# Designing an antibody against a grass BACK domain protein

One arginine on a target helix sits amid acidic side chains from both chains of the starting antibody Fv. The target is a BPM/SPOP BACK domain-containing protein from Poaceae, the grasses, possibly just one domain of it.

Target sequence: MDRLKAMCEQKLYSSISVQTVAATLALAEQHHCVALKDACLRFLSSRDVRRAVKATRGFKNLETSCPSVVMEFFDMAAPLP

Starting Fv: VH: EVKLEESGGGLVQPGGSMKLSCAASGFTSGLREVDWVRQSPEKGLEWVAEIDKASSSSAIHYAESVKGRFTVSRDDSKSSVYLQMNSLRAEDTGIYYCSGSPGRYWGQGTLVTVSA VL: QVVLTQSPGIMSASPGEKVTITCSASSSVSSIYWFQQKPGTSPKLWIYSTSLLASGVPARFRGSGSGTSYSLTISRMEAEDAATYYCQQEGLTTWTFGGGTKLEIK

Predicted complex (target, then binder):
Amino acid sequence: MDRLKAMCEQKLYSSISVQTVAATLALAEQHHCVALKDACLRFLSSRDVRRAVKATRGFKNLETSCPSVVMEFFDMAAPLP
Amino acid sequence: EVKLEESGGGLVQPGGSMKLSCAASGFTSGLREVDWVRQSPEKGLEWVAEIDKASSSSAIHYAESVKGRFTVSRDDSKSSVYLQMNSLRAEDTGIYYCSGSPGRYWGQGTLVTVSA
Amino acid sequence: QVVLTQSPGIMSASPGEKVTITCSASSSVSSIYWFQQKPGTSPKLWIYSTSLLASGVPARFRGSGSGTSYSLTISRMEAEDAATYYCQQEGLTTWTFGGGTKLEIK
Repeated sequence: MDRLKAMCEQKLYSSISVQTVAATLALAEQHHCVALKDACLRFLSSRDVRRAVKATRGFKNLETSCPSVVMEFFDMAAPLP
Repeated sequence: EVKLEESGGGLVQPGGSMKLSCAASGFTSGLREVDWVRQSPEKGLEWVAEIDKASSSSAIHYAESVKGRFTVSRDDSKSSVYLQMNSLRAEDTGIYYCSGSPGRYWGQGTLVTVSA
Repeated sequence: QVVLTQSPGIMSASPGEKVTITCSASSSVSSIYWFQQKPGTSPKLWIYSTSLLASGVPARFRGSGSGTSYSLTISRMEAEDAATYYCQQEGLTTWTFGGGTKLEIK
């Protein structure tokens, strides 16, 4: 189980893109995959990337199904101390 | 506590120049994204420029109305962002705010008046 | 360039009334932000991602909409809600703001 989970995480890691990151972030949050979540957030660190992701179907699906992930997405611009 | 503070505003003649500063304090990770937004009675709130933090992929964008006249820059060692304004026009008059994107933090604003 | 048109420009409401402010986009946008501003103060982020309340915003506020049509609703007006409300969108390259709606208490 843990090996299979690690292998799935590695594959999702390697496929992070504008088209996939919203869904991957939601999965990482749902399954408490801290390293995968951090990778998604690093990918989203560029403002131009976040703008492109907001236009994807994957992100629009999150706005209705995973509000906590959307809040995390918007907290990236100016993290609090 | 987190604080943004604008400075450098004042009275300037058309065609003149002025440099605004935005100083940040209370951010343990430093500011990432900063936007300049101005406000006037005629136009309300108007976005002016943005600068992102990323050493290899910094993004700077300008409103069409200020392209070629305004330049945004940052000095992360001073936790500061700057707006150099050249070839100023009467329509540039307003209160200029710096804001941490997506508008989560705002300074108190600095007044710029462009008048003959 | 997307144009945001807010309606009404000015309105008044009595305490307890339901208030609805609209924001119409000239072309489809992915989400709308709302800012509250009181005289002599800076704008405050009020609603982000169309419907999510910023920290400290009372639950009587609601944001909704999609495509070109968005709204901010106050279920029951309170005196402290009197302010100017701006909608804003972030496109691929630029921000745009609506012209504002001044909400007054009767």

That arginine is R47, and nearby R50, R51 and K54 add more positive charge. Binder residues are always labelled heavy or light, numbered sequentially along each chain; all others are the target's. Every structure and binding change here is a computational prediction, not an observation. Each mutant is compared with the template, the best design so far.

## Light Y33M

With light Y33M, the Fv is predicted to bind as before. The CDR-L1 tyrosine hydrogen-bonds to K54 and packs against F74. Methionine keeps only the packing, suggesting that the hydrogen bond is dispensable. The template stays.

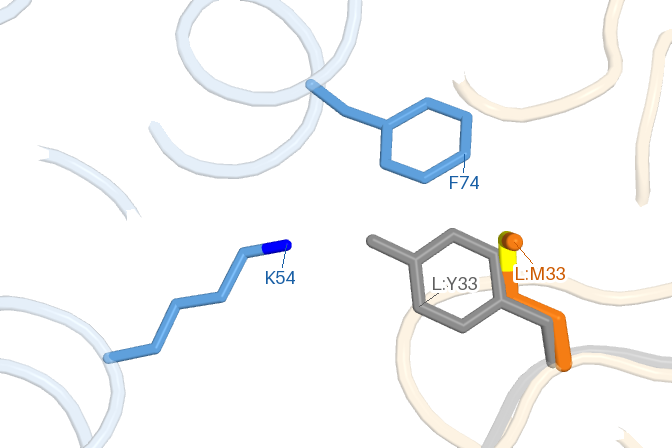
Light Y33M beside K54 and F74, with the old side chain gray, the new one orange and target residues blue. Dashes in these pictures mark polar contacts in a single prediction; a bond that most other predictions lack is treated as absent in the text.

## Heavy E50D

Heavy E50D gives a mutant computed to bind about as tightly as the template. In CDR-H2, the shorter aspartate still rests against R47 and forms salt bridges with R47 and R51, while escaping the like charge of D48. Either acid seems to serve, and glutamate stays.

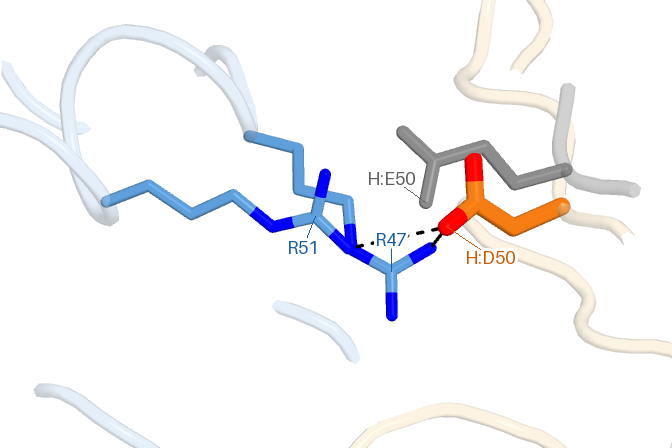
Heavy E50D with R47 and R51.

## Heavy T28E and R32S

The mutant with heavy T28E and R32S probably binds as strongly, by the model's estimate. In CDR-H1, heavy position 28 loses its contact with P81. Heavy R32 hydrogen-bonds to the backbone of S45 and M76 and leans on A77, but lies near the positive R50; serine just touches P79. Relief of repulsion may offset the lost contacts. Neither change is kept.

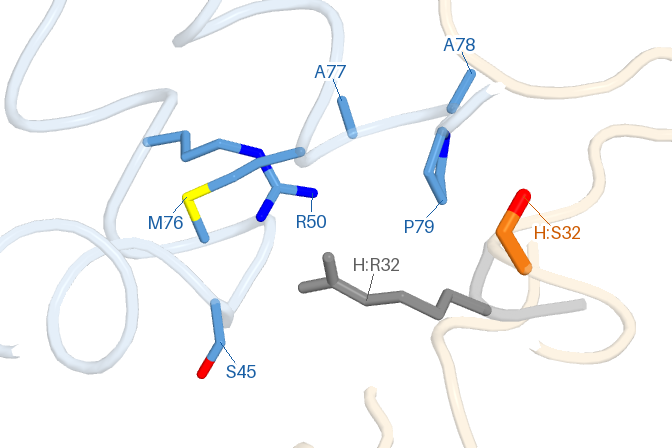
Heavy R32S near S45, R50, M76, A77 and P79.

## Light E90P

When light E90P is modelled, the complex is greatly destabilized. This CDR-L3 glutamate pairs with R47, R51 and K54 and packs against R51. Proline removes the charge and constrains the backbone, and either could matter. No reliable bound arrangement emerges, and the change is dropped.

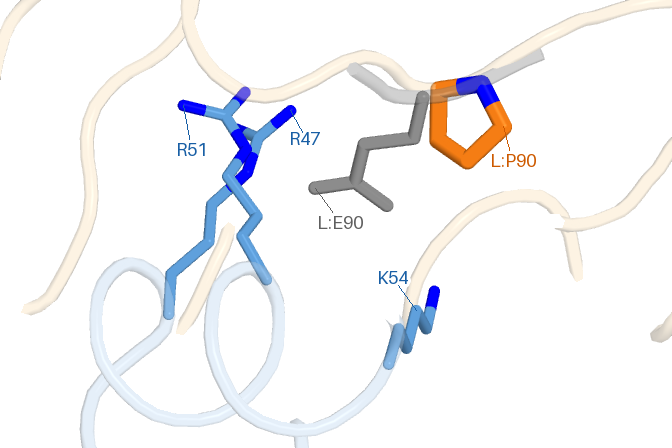
Light E90P with R47, R51 and K54.

## Heavy Y105A

Heavy Y105A improves predicted binding. This CDR-H3 tyrosine only grazes A78, and alanine makes no lasting contact. Heavy R104 loses its salt bridge to D75 and approaches R47, while light Y48 leaves F74. These contacts do not explain the gain. The mutant becomes the template.

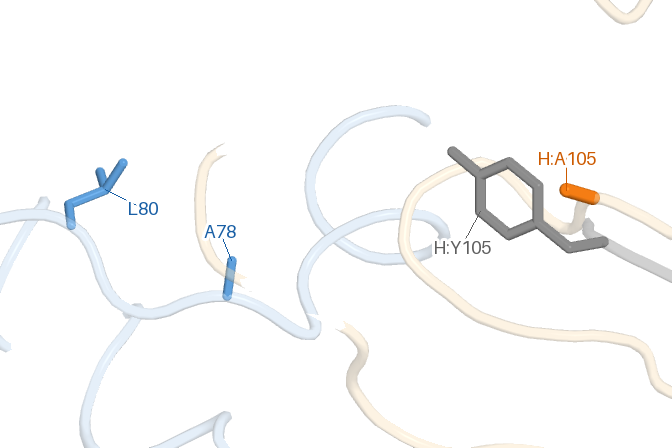
Heavy Y105A near A78 and L80.

## Heavy R32F and E33D

With heavy R32F and E33D in CDR-H1, the Fv is expected to bind more loosely. Phenylalanine loses the arginine's backbone hydrogen bonds to S45 and A77 and finds no steady partner. Aspartate keeps the glutamate's R47 packing and R50 salt bridge, and adds a salt bridge to R47. Light S49 also loses its bond to E63. The missing hydrogen bonds may contribute, but the changes cannot be separated, and both are dropped.

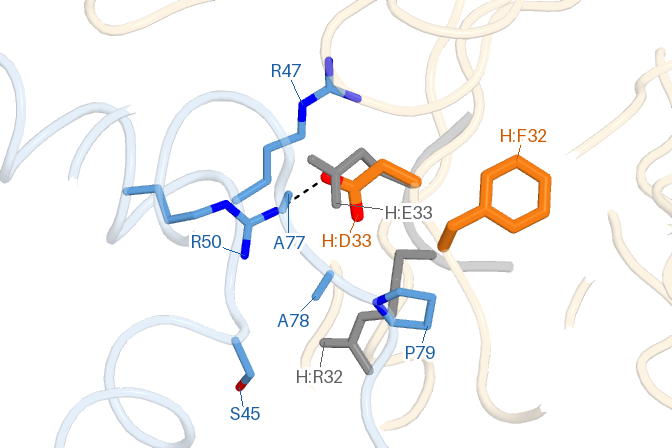
Heavy R32F and E33D with S45, R47, R50 and A77.

## Light W95I

Light W95I yields a tighter predicted binder than the template. In CDR-L3, tryptophan and isoleucine alike only brush R47 and R51. Elsewhere, heavy G103 gains a backbone-to-backbone hydrogen bond with D75 and light Y48 regains F74, though heavy R32 loses S45. The smaller side chain may help indirectly by letting the loops settle differently. It joins the template.

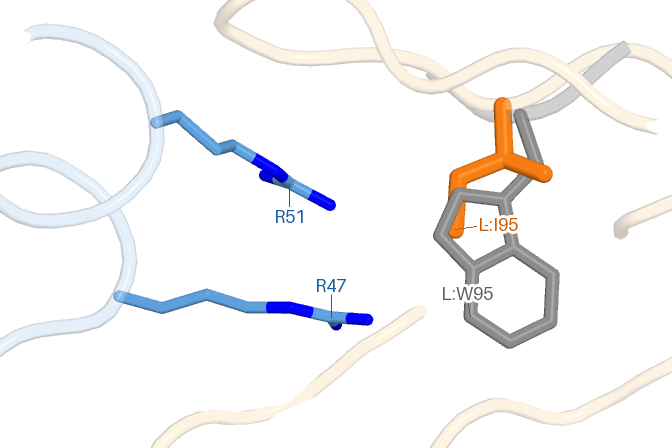
Light W95I near R47 and R51.

## Heavy S56N and P102E

The mutant with heavy S56N and P102E is predicted to bind about as strongly. Heavy position 56, in CDR-H2, has no steady contact either way. In CDR-H3, glutamate trades proline's packing on P79 for salt bridges with R50 and K54 and contact with F74. Heavy G103 loses its bond to D75, so gains and losses may cancel. The template stays.

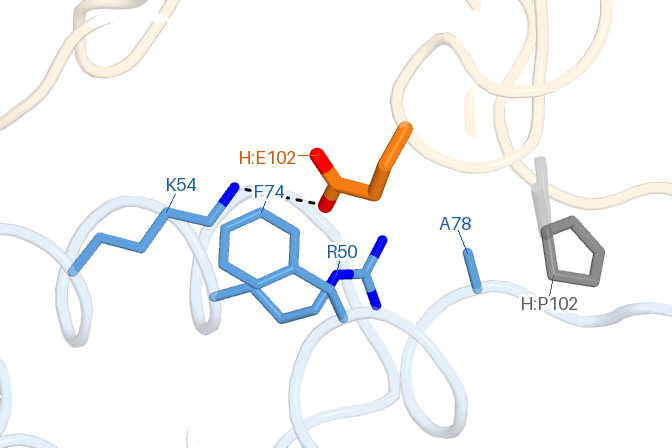
Heavy P102E with R50, K54 and F74, the old binder laid onto the new pose.

## Light E90L

Modelling light E90L sharply destabilizes the complex. Leucine hardly reaches R47 and R51, and the CDR-L3 glutamate's salt bridges vanish. Since leucine lacks proline's backbone constraint, the lost charge is the likeliest cause common to both mutants. Glutamate stays.

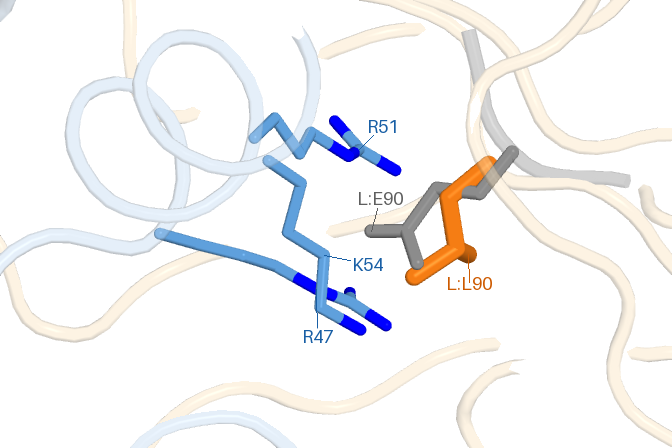
Light E90L with R47, R51 and K54.

## Heavy P102E

Heavy P102E alone has no clear effect on computed binding. It again exchanges P79 for R50, K54 and F74, while the Fv shifts and heavy G103 loses D75. Extra salt bridges need not pay when they displace other contacts. Proline stays.

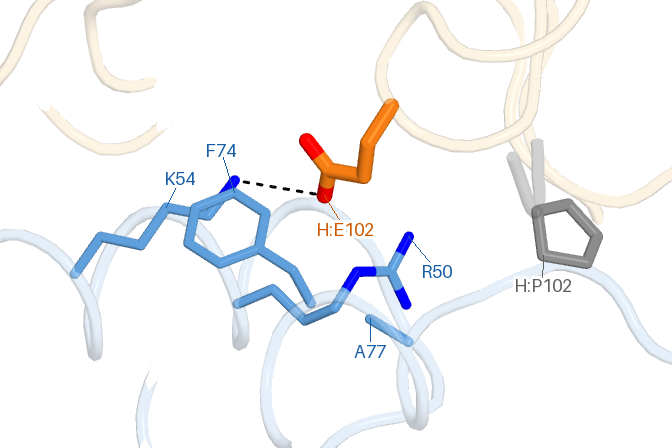
Heavy P102E with R50, K54 and F74, the old binder overlaid on the new pose.

## Light Y48W

With light Y48W, predicted binding is about the same. This framework tyrosine lies against M71, F74 and M76, whereas tryptophan keeps only M71. Heavy G103 switches its backbone bond from D75 to M76. The larger ring buys no extra packing and is not kept.

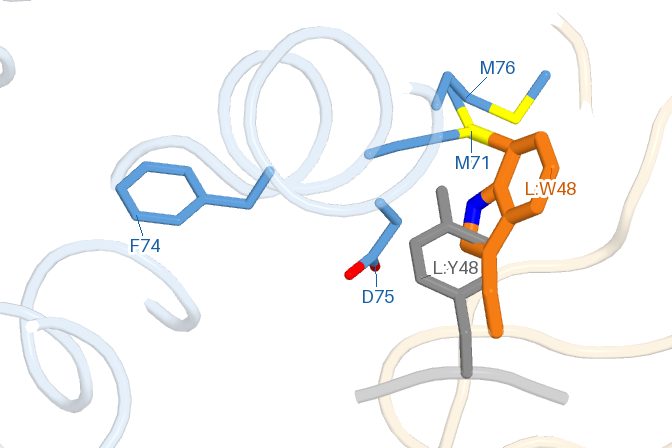
Light Y48W with M71, F74 and M76.

## Heavy G103F

Heavy G103F gives a looser predicted binder. The CDR-H3 glycine's backbone bond to D75 disappears, phenylalanine merely skims R47, and heavy D52 stops packing on R47. A bulky side chain plausibly hinders the loop's close approach. Glycine stays.

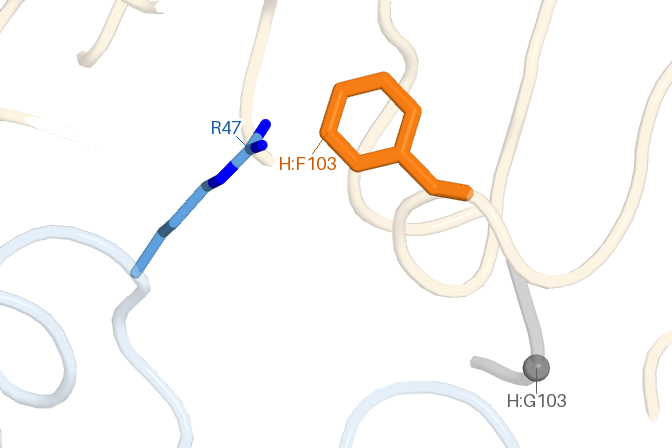
Heavy G103F near R47, the old binder laid onto the new pose.

## Light Y48G and L52I

The mutant with light Y48G and L52I binds more strongly in the model. Glycine gives up the framework ring's packing, barely reaching M71 and D75. In CDR-L2, isoleucine extends leucine's V70 contact to P67 and M71, a nonpolar patch suited to a branched side chain. Heavy R32 gains backbone bonds to S45 and A78, and the bond from heavy G103 moves to M76. Removing the ring may allow a closer fit, but neither change is isolated. Both enter the template.

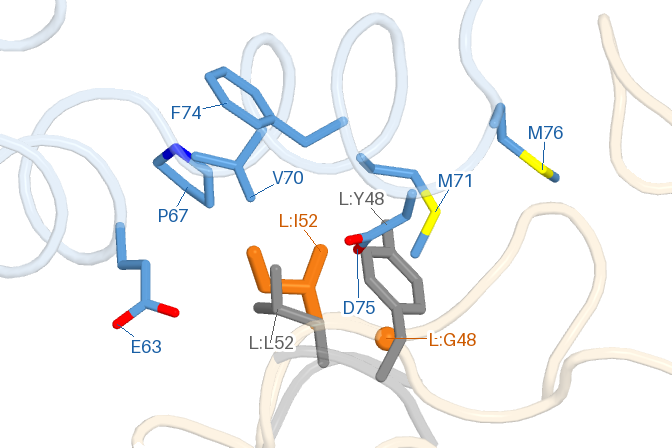
Light Y48G and L52I with P67, V70, M71, F74 and M76.

## Heavy T28S and light G48Y

When heavy T28S and light G48Y are modelled, the complex is strongly destabilized. Heavy position 28, in CDR-H1, has no steady contact before or after. The restored framework tyrosine packs against M71 and F74, but heavy P102 loses P79, heavy G103 loses M76 and light Y33 loses its D75 packing. The ring is the likelier cause, though untested alone. Neither change is kept.

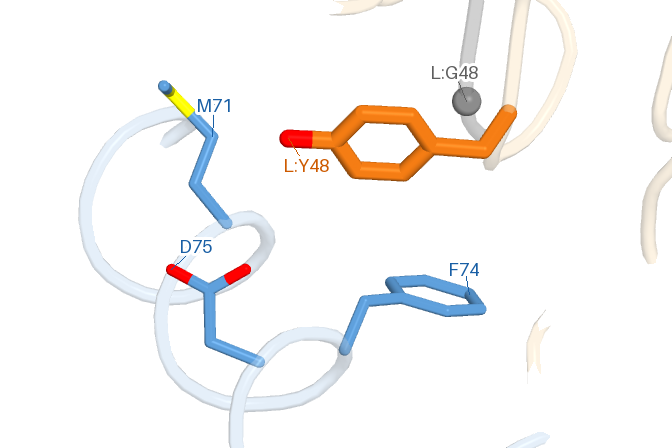
Light G48Y with M71, F74 and D75.

## Heavy R32Y and light G48Y

Heavy R32Y with light G48Y greatly weakens predicted binding. In CDR-H1, tyrosine trades the arginine's backbone bonds to S45, A77 and A78 for contact with P79. Light Y48 again meets M71 and F74, while hydrogen bonds from heavy S58 to D48, light S30 to K60 and light S49 to D75 disappear. Both mutants restoring light Y48 fare poorly, which points to that ring, although heavy R32Y may contribute. The template stays.

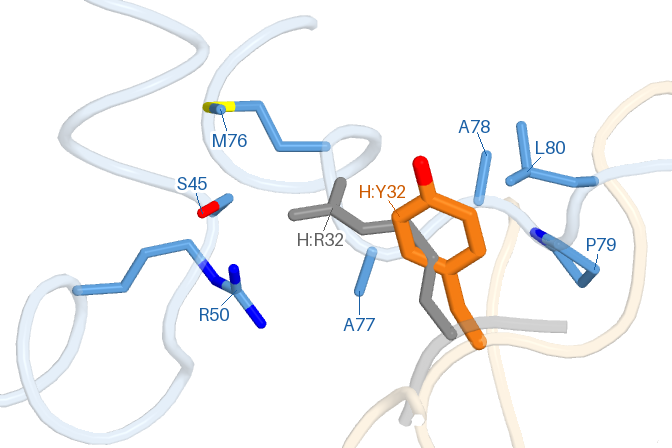
Heavy R32Y near S45, A77, A78 and P79.

## The resulting design

The best design carries heavy Y105A and light W95I, Y48G and L52I. It is predicted to bind far better than the starting Fv, with a confidently modelled interface.

Final sequence: VH: EVKLEESGGGLVQPGGSMKLSCAASGFTSGLREVDWVRQSPEKGLEWVAEIDKASSSSAIHYAESVKGRFTVSRDDSKSSVYLQMNSLRAEDTGIYYCSGSPGRAWGQGTLVTVSA VL: QVVLTQSPGIMSASPGEKVTITCSASSSVSSIYWFQQKPGTSPKLWIGSTSILASGVPARFRGSGSGTSYSLTISRMEAEDAATYYCQQEGLTTITFGGGTKLEIK

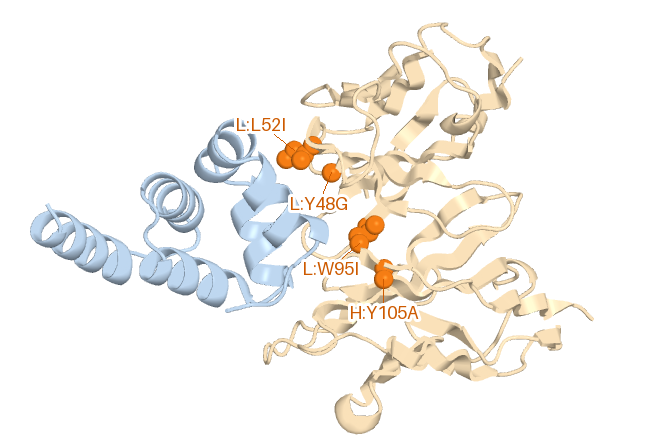
The final complex, with the target pale blue, the binder pale orange and side chains that differ from the start as orange spheres.

## What this target wants

The predictions favor acids facing the basic cluster of R47, R50, R51 and K54. Light E90 has the clearest support, and proline or leucine there should be avoided. Heavy E33, D35 and E50 complete the network, with aspartate tolerated at heavy 50. Another acid at heavy 102 brings no predicted gain.

Against P67, V70 and M71, they favor light I52 together with a glycine at light 48. They also favor glycine at heavy 103, whose backbone meets that of M76, and smaller side chains in place of the rings at heavy 105 and light 95. Heavy R32 bonds to the target's backbone, although serine is tolerated in one paired mutant.

Avoid phenylalanine at heavy 103. Be wary of aromatic residues at heavy 32 and of tyrosine at light 48 beside light I52, although the evidence for both comes only from combined changes.